A lone tryptophan on one of the target's strands is the landmark of this site, which also takes in nearby helices. The target is a Mop domain-containing protein, possibly one domain of it, and the binder is a 68-residue minibinder.

Target sequence: MHTSGKKYESRYKPWLEHKGKAILGEGRAKLLRAIHDSHSIRNAAKTLSIPYRSAWEHIRKIEKAIGSPVVKTHRGGAKGGGGAELTEEGARVLREYERYEQYLSSLSADEDYWEALDMKISARNKISGVVKAIEKGGVAASVKIEVSTPTIITALITRDAVDALDLKKGDYVEAVIKATEVMVSKE

Starting binder: RRLADRVRRHWEHLARRLARRARPPLSVEFTFRVDDDDDDDELESAVRDVQLRFEDQPFNVRFVIEKV

Computed backbone of the complex, before any changes:
Amino acid sequence: MHTSGKKYESRYKPWLEHKGKAILGEGRAKLLRAIHDSHSIRNAAKTLSIPYRSAWEHIRKIEKAIGSPVVKTHRGGAKGGGGAELTEEGARVLREYERYEQYLSSLSADEDYWEALDMKISARNKISGVVKAIEKGGVAASVKIEVSTPTIITALITRDAVDALDLKKGDYVEAVIKATEVMVSKE
Amino acid sequence: RRLADRVRRHWEHLARRLARRARPPLSVEFTFRVDDDDDDDELESAVRDVQLRFEDQPFNVRFVIEKV
Repeated sequence: MHTSGKKYESRYKPWLEHKGKAILGEGRAKLLRAIHDSHSIRNAAKTLSIPYRSAWEHIRKIEKAIGSPVVKTHRGGAKGGGGAELTEEGARVLREYERYEQYLSSLSADEDYWEALDMKISARNKISGVVKAIEKGGVAASVKIEVSTPTIITALITRDAVDALDLKKGDYVEAVIKATEVMVSKE
Repeated sequence: RRLADRVRRHWEHLARRLARRARPPLSVEFTFRVDDDDDDDELESAVRDVQLRFEDQPFNVRFVIEKV
């Protein structure tokens, strides 16, 4: 399995924000995770290779964006540094960010499977018909096509959707397709 | 031409599935980094098409082409 030689790279960057203010993205989430795991802002900063002062600056920016504390501290021993832990609000926003990142990561991992399946399904959903009307607007046009023969449409949906609808062979259903998802091809 | 189609399909696939779960306060930026010599017009068309398709989502999403 070898992927070297690619000339392009796909990336995603999730973050949480409120009214245009960033709450946390990857960097700040790693900081909160490291504080949670080590119970120490100083050790978390060391793990992330940032100055201790920078770690506090990030924490305060998160707290300003949310309007409540996300870290609580207690006094340490003679060496200073003390202990730290996330507040309930800090843990909540960290979990929310990590859930989205994990979901995006899993979607990216399925990329080859989905592309192959989507290619297979796209090749199978060809519906023949006669153009009945064309209405041209400024940059867009509406095309109405009359379909008069029995046609099999293949839909890719989740297993959970099948279960939720209690779909069974023989059920009467509607295939729902947005007008903007319909392409027109002519030979 | 193939690259623009791949970018369009890739982003539509990811964003459609994300939209099933995504809610405020989530924002996401999807970036596709490509060689500087690729055709800008077709890539820009793909960005516009995808951005328009996801304009009314309940979360902020943005699509960016970066040249190396």

All structures and binding effects here are computed, so experiments might show something different.

The binder's first strand pairs with the target's strand from E9 to E17, while its first helix lies against the target's Y103, L104 and L107. Each candidate is made from the baseline, the best design so far, and compared with it.

The binder's F30, on its first strand, rests against the target's Y12 and L104. Is F30L a predicted upgrade or downgrade for binding?

Result: A large predicted downgrade, with no reliable placement on the target. Leucine is still hydrophobic, but probably cannot fill the space between the target's strand and helix as the ring does.

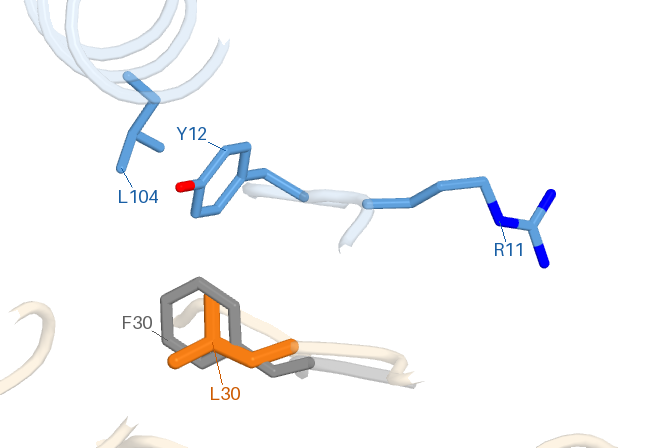
F30L near the target's R11, Y12 and L104, with the old side chain gray, the new one orange and target residues blue. These views use one predicted model apiece and draw its polar contacts as dashes; only those that persist from model to model count as bonds in the text.

The binder's helix residue R9 only grazes the target's D118, while F30 contacts target Y12 and L104. Is modelled binding tighter or looser after R9K/F30Q?

Result: Much looser in the model, and the pose is uncertain. A polar amide in a hydrophobic spot is the likelier culprit, though R9K is not tested alone.

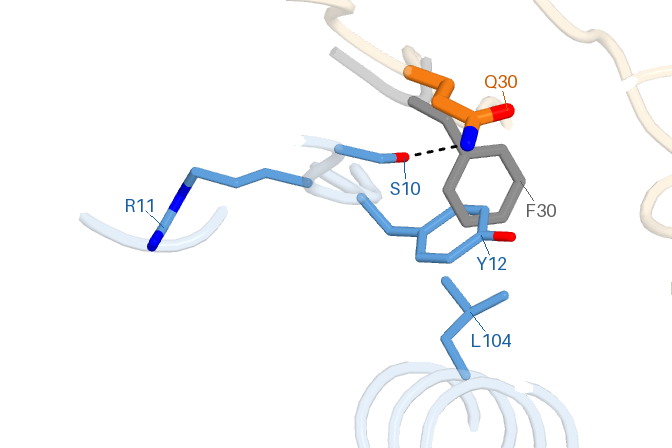
F30Q near the target's S10, R11, Y12 and L104.

On the same binder strand, V28 nestles against the target's P14 and L104. What is the predicted impact of V28I on binding strength?

Result: Predicted strength drops sharply, and no dependable pose emerges. Isoleucine adds just one carbon, which suggests there is little spare room here.

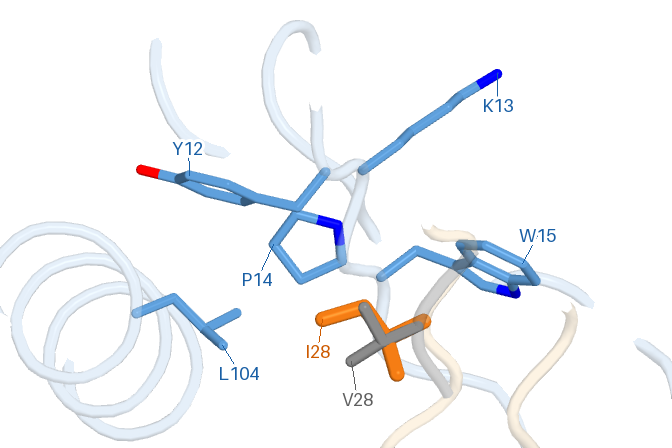
V28I near the target's Y12, P14, W15 and L104.

The binder's E29 lies against the target's W15 and makes a backbone hydrogen bond with target K13; F32 touches target Y8 and S10. Is E29D/F32I expected to bind at least as well as the baseline?

Result: No, it is predicted to fall short. Both positions keep their partners, but the binder's H10 and L18 stop packing against target S10 and L104, respectively. The smaller side chains may let the helix shift, though neither edit can be singled out.

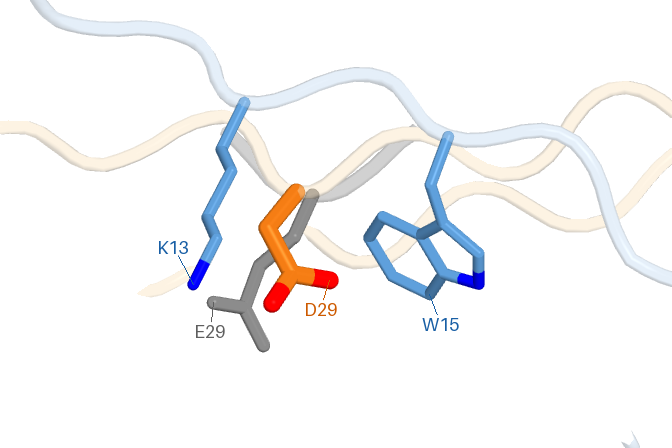
E29D beside the target's K13 and W15.

The binder's strand residue R33 pairs through its backbone with the target's E9, and its side chain lies against the target's R11, also positive. Does R33E weaken the modelled interaction?

Result: No, the modelled interaction tightens, and R33E joins the baseline. E33 keeps the backbone bond and forms a salt bridge with target R11, which the binder's T31 now touches too. Turning repulsion into attraction apparently outweighs the new closeness to the negative target E9.

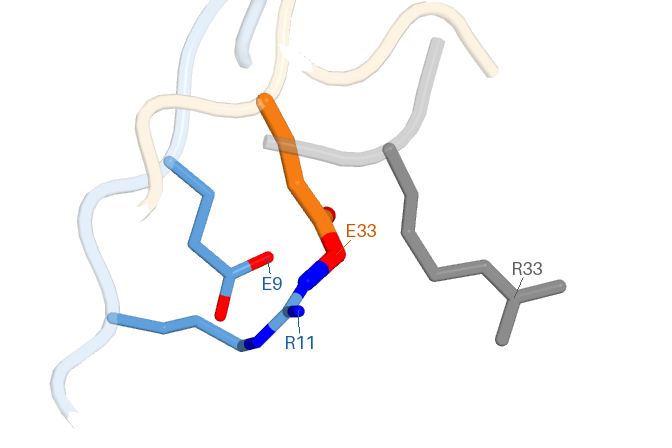
R33E beside the target's E9 and R11.

At the end of that binder strand, D35 touches the target's K7 and shares a backbone hydrogen bond with it. Does D35P come out as a computed upgrade or downgrade?

Result: A computed downgrade. P35 leans on target K6 and Y8, and the bond to K7 is gone. Other contacts form around target Y8 and E9, but the binder's helix loses some with Y8, S10 and E111. Proline has no backbone NH, which may be costly where that backbone is paired.

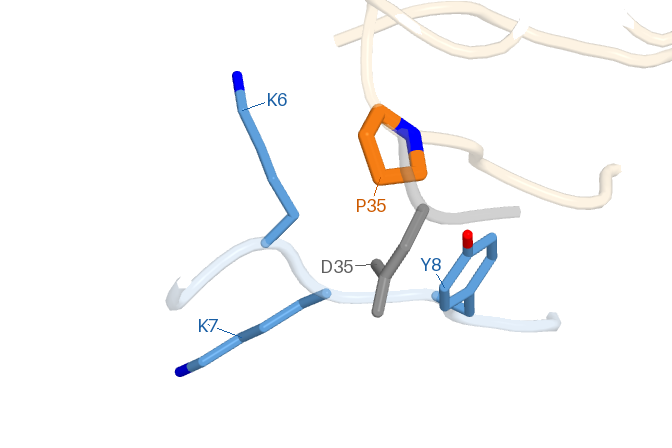
D35P near the target's K6, K7 and Y8.

With R33E in place, the binder's F30 still sits against target Y12 and L104. Is predicted binding tighter or looser after F30L on this baseline?

Result: Far looser by prediction, again without a trustworthy pose. The added salt bridge does not seem to make up for the missing ring.

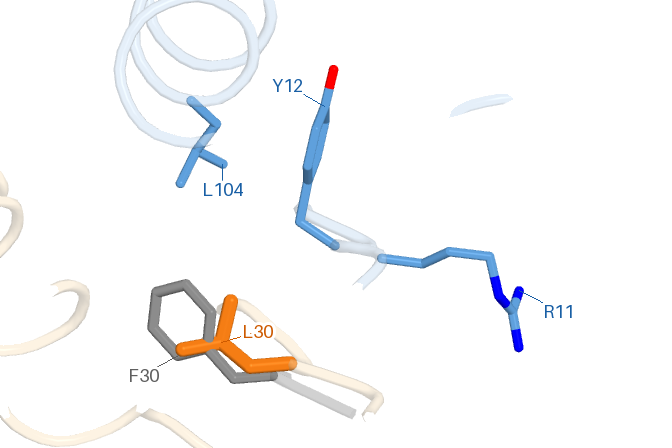
F30L near the target's R11, Y12 and L104.

In the loop before the binder's first strand, P25 touches the target's L16, E17 and E96 and bonds backbone to backbone with E17. How does P25G affect computed binding strength?

Result: Computed strength increases, and P25G is carried forward. G25 keeps only the backbone bond; binder L14 also leaves target E111, and binder N60 loses its hydrogen bond to target E17. The contacts do not explain the gain, though a more flexible loop might ease strand pairing.

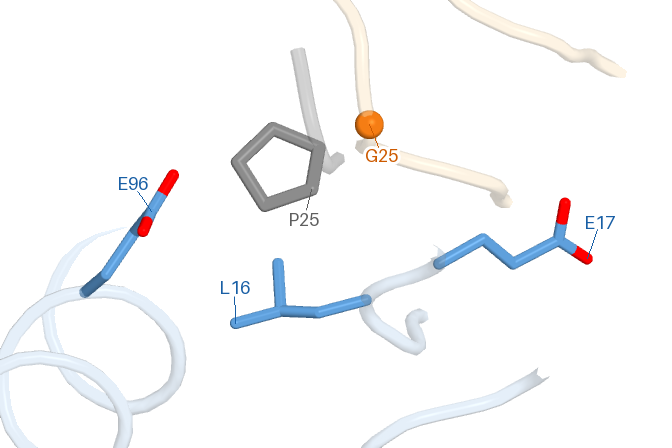
P25G near the target's L16, E17 and E96.

The binder's V28 contacts target P14 and L104, and F32 contacts target Y8 and S10. Does V28Y/F32M at least match the baseline's predicted binding?

Result: No, the prediction falls far short, and the binder finds no convincing position. Tyrosine probably crowds a spot that even isoleucine does not suit, although F32M may contribute.

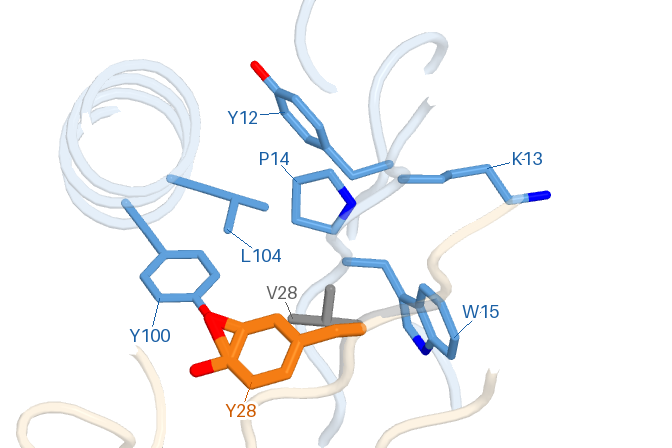
V28Y near the target's Y12, P14, Y100 and L104.

The binder's helix residue R6 now lies against the target's D118. Is R6K predicted to weaken the interaction?

Result: No, the predicted interaction is essentially unchanged, and the baseline stands. The lysine touches the target's M1 instead, suggesting that this position depends on no particular partner.

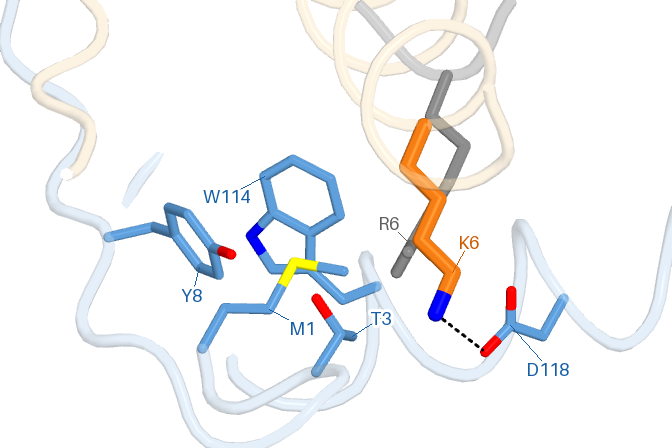
R6K near the target's M1, Y8 and D118.

In the binder's helix, R17 rests on target L107, hydrogen-bonds to Y103 through a backbone group and forms a salt bridge with D110. Binder G25 has just its backbone bond to target E17. Is R17E/G25A an upgrade or a downgrade in the model?

Result: A steep modelled downgrade. Both positions keep their contacts except the salt bridge, while binder R21 gains a bond to target Y100 and binder H10 stops packing on target S10. A negative charge near D110 may be repelled, or alanine may restrict the loop; the two effects cannot be separated.

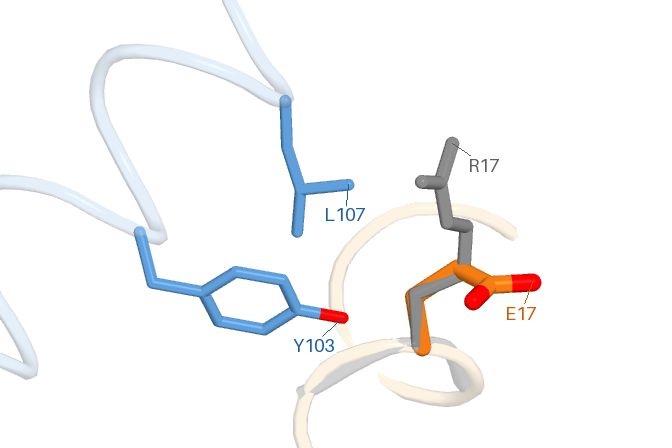
R17E near the target's Y103 and L107, with the old binder laid onto the new pose.

The binder's helix residue L18 sits against target Y103 and L104, and E33 forms its salt bridge with target R11. Should we expect tighter or looser binding from L18F/E33H?

Result: Much looser binding is expected, with no credible pose. Histidine gives up the negative charge facing R11, and phenylalanine may be too bulky between the helices. Either or both could be responsible.

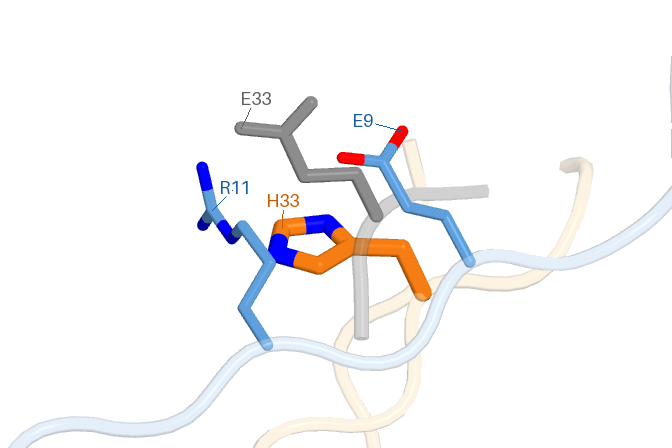
E33H beside the target's E9 and R11.

R1, at the binder's tip, makes no lasting contact, and H13 in its helix only brushes the target's D110. What does R1M/H13Y do to predicted binding strength?

Result: Predicted strength rises, and both edits enter the baseline. Binder M1 stays clear of the target, while Y13 settles against target E111. Binder R17 loses its bridge to target D110, so that bridge appears dispensable, and binder L18 leaves target Y103. The larger ring's packing is the plausible benefit, but H13Y is not isolated.

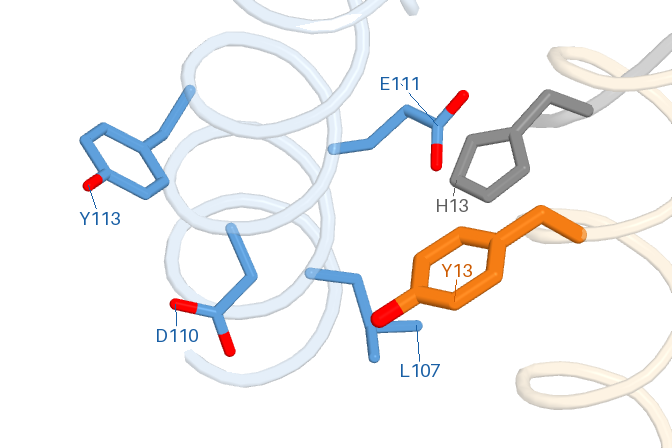
H13Y near the target's L107, D110, E111 and Y113.

The binder's loop residue A22 just reaches the target's Y100, and F32 rests on target Y8 and S10. Does A22V/F32R hold up against the baseline in computed binding?

Result: No, it is computed to be far weaker. V22 remains marginal, and R32 only skims target Y8, E9 and S10. Binder L18 regains target Y103, but binder L3 and H10 lose target Y8 and S10, respectively. A long charged side chain may fit poorly here, though A22V could share the blame.

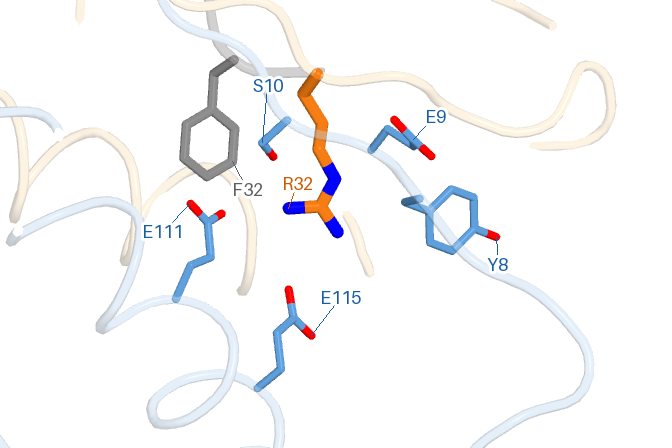
F32R near the target's Y8, E9, S10 and E111.

Binder F32 touches target Y8 and S10, while D35 no longer has a stable contact. Does F32Q/D35P weaken the predicted interaction?

Result: No, the prediction is about level, and neither edit is kept. Q32 hydrogen-bonds to target S10 and the backbone of E9, and binder P35, E33 and V68 touch target Y8. These gains may offset the same losses at binder L3 and H10 seen in the previous candidate.

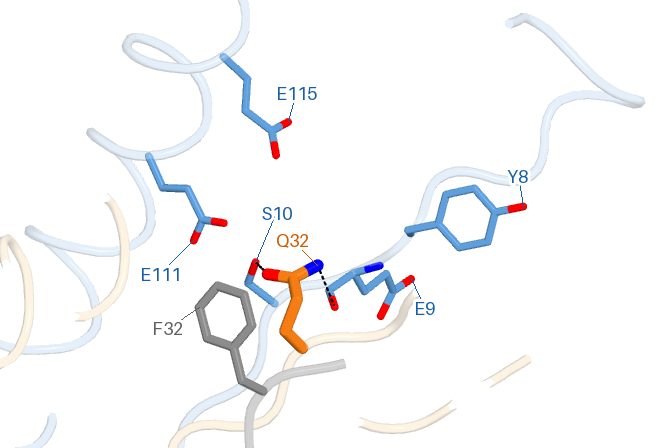
F32Q near the target's Y8, E9, S10 and E111.

On the binder's second strand, N60 now makes only glancing contact with the target's E17. For predicted binding, is N60R an upgrade or a downgrade?

Result: Neither; it is a predicted sideways move and is not adopted. R60 forms a salt bridge with target E17, but a charge pair at the edge of the interface, competing with water, may be worth little.

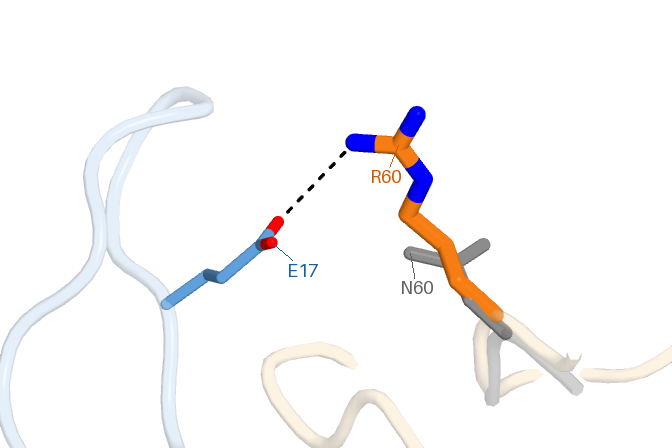
N60R beside the target's E17.

In the current baseline, binder D35 has no persistent partner on the target. Is computed binding tighter or looser with D35P alone?

Result: Neither, really, by computation, so D35 stays. P35 touches target Y8, and binder F32 adds target E9. Unlike the earlier attempt, there is no bond to target K7 to lose, which may explain the milder outcome. It also suggests that F32Q was roughly neutral itself.

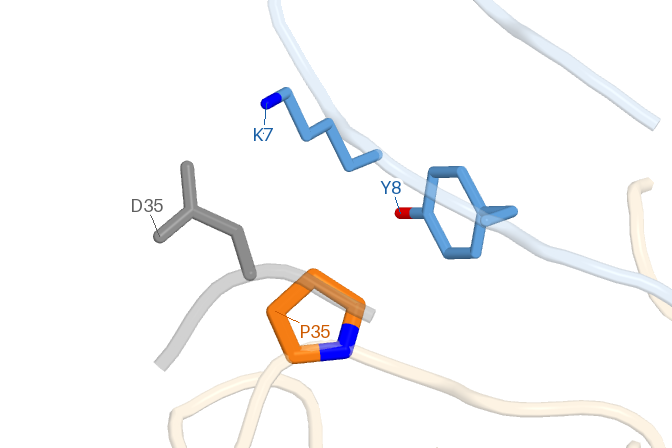
D35P near the target's K7 and Y8.

Binder Y13 lies against target E111. On the binder's first strand, S27 touches target W15 and E17, bonding to the backbone of W15 and the side chain of E17. How does Y13Q/S27K change modelled binding strength?

Result: Modelled strength falls steeply. K27 keeps the backbone pairing and forms a salt bridge with target E17, but Q13 holds no contact. Binder H10 and E29 stop packing on target S10 and W15, respectively, though binder L18 regains target Y103. Losing the ring may hurt, as may lysine displacing its neighbour from W15.

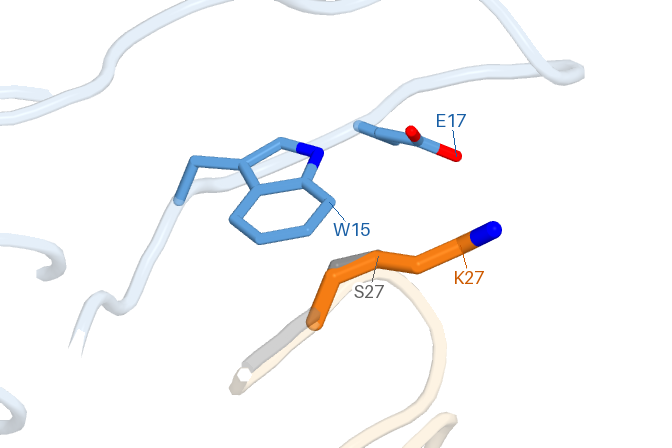
S27K beside the target's W15 and E17.

The best design overall carries R1M/H13Y/P25G/R33E. It is predicted to bind far better than the start, with a confidently modelled interface.

Final binder: MRLADRVRRHWEYLARRLARRARPGLSVEFTFEVDDDDDDDELESAVRDVQLRFEDQPFNVRFVIEKV

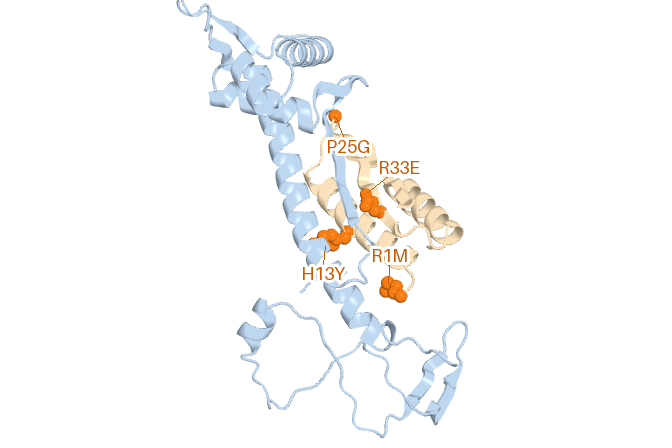
The final complex, with the target pale blue, the binder pale orange and side chains that differ from the start as orange spheres.

What does this target want from a binder? The predictions favor backbone pairing from binder positions 25 to 33 along target E17 to E9, with closely fitted hydrophobic side chains: phenylalanine at 30 against target Y12 and L104, and valine at 28 against target P14. They favor glutamate at 33, facing target R11, and glycine over proline at 25. In the binder's helix, the best design sets H10 against target S10, L14 and L18 against target L107 and L104, and Y13 against target E111, although the tyrosine's benefit is seen only alongside R1M.

The predictions disfavor leucine at 30, extra bulk at 28, a positive charge at 33, and proline at 35 when that backbone is paired. Glutamine at 30, glutamate at 17 and arginine at 32 are also suspect, though each comes with a second edit. Position 32 appears to accept glutamine as well as phenylalanine, while lysine at 6 and a new salt bridge from 60 bring no predicted gain.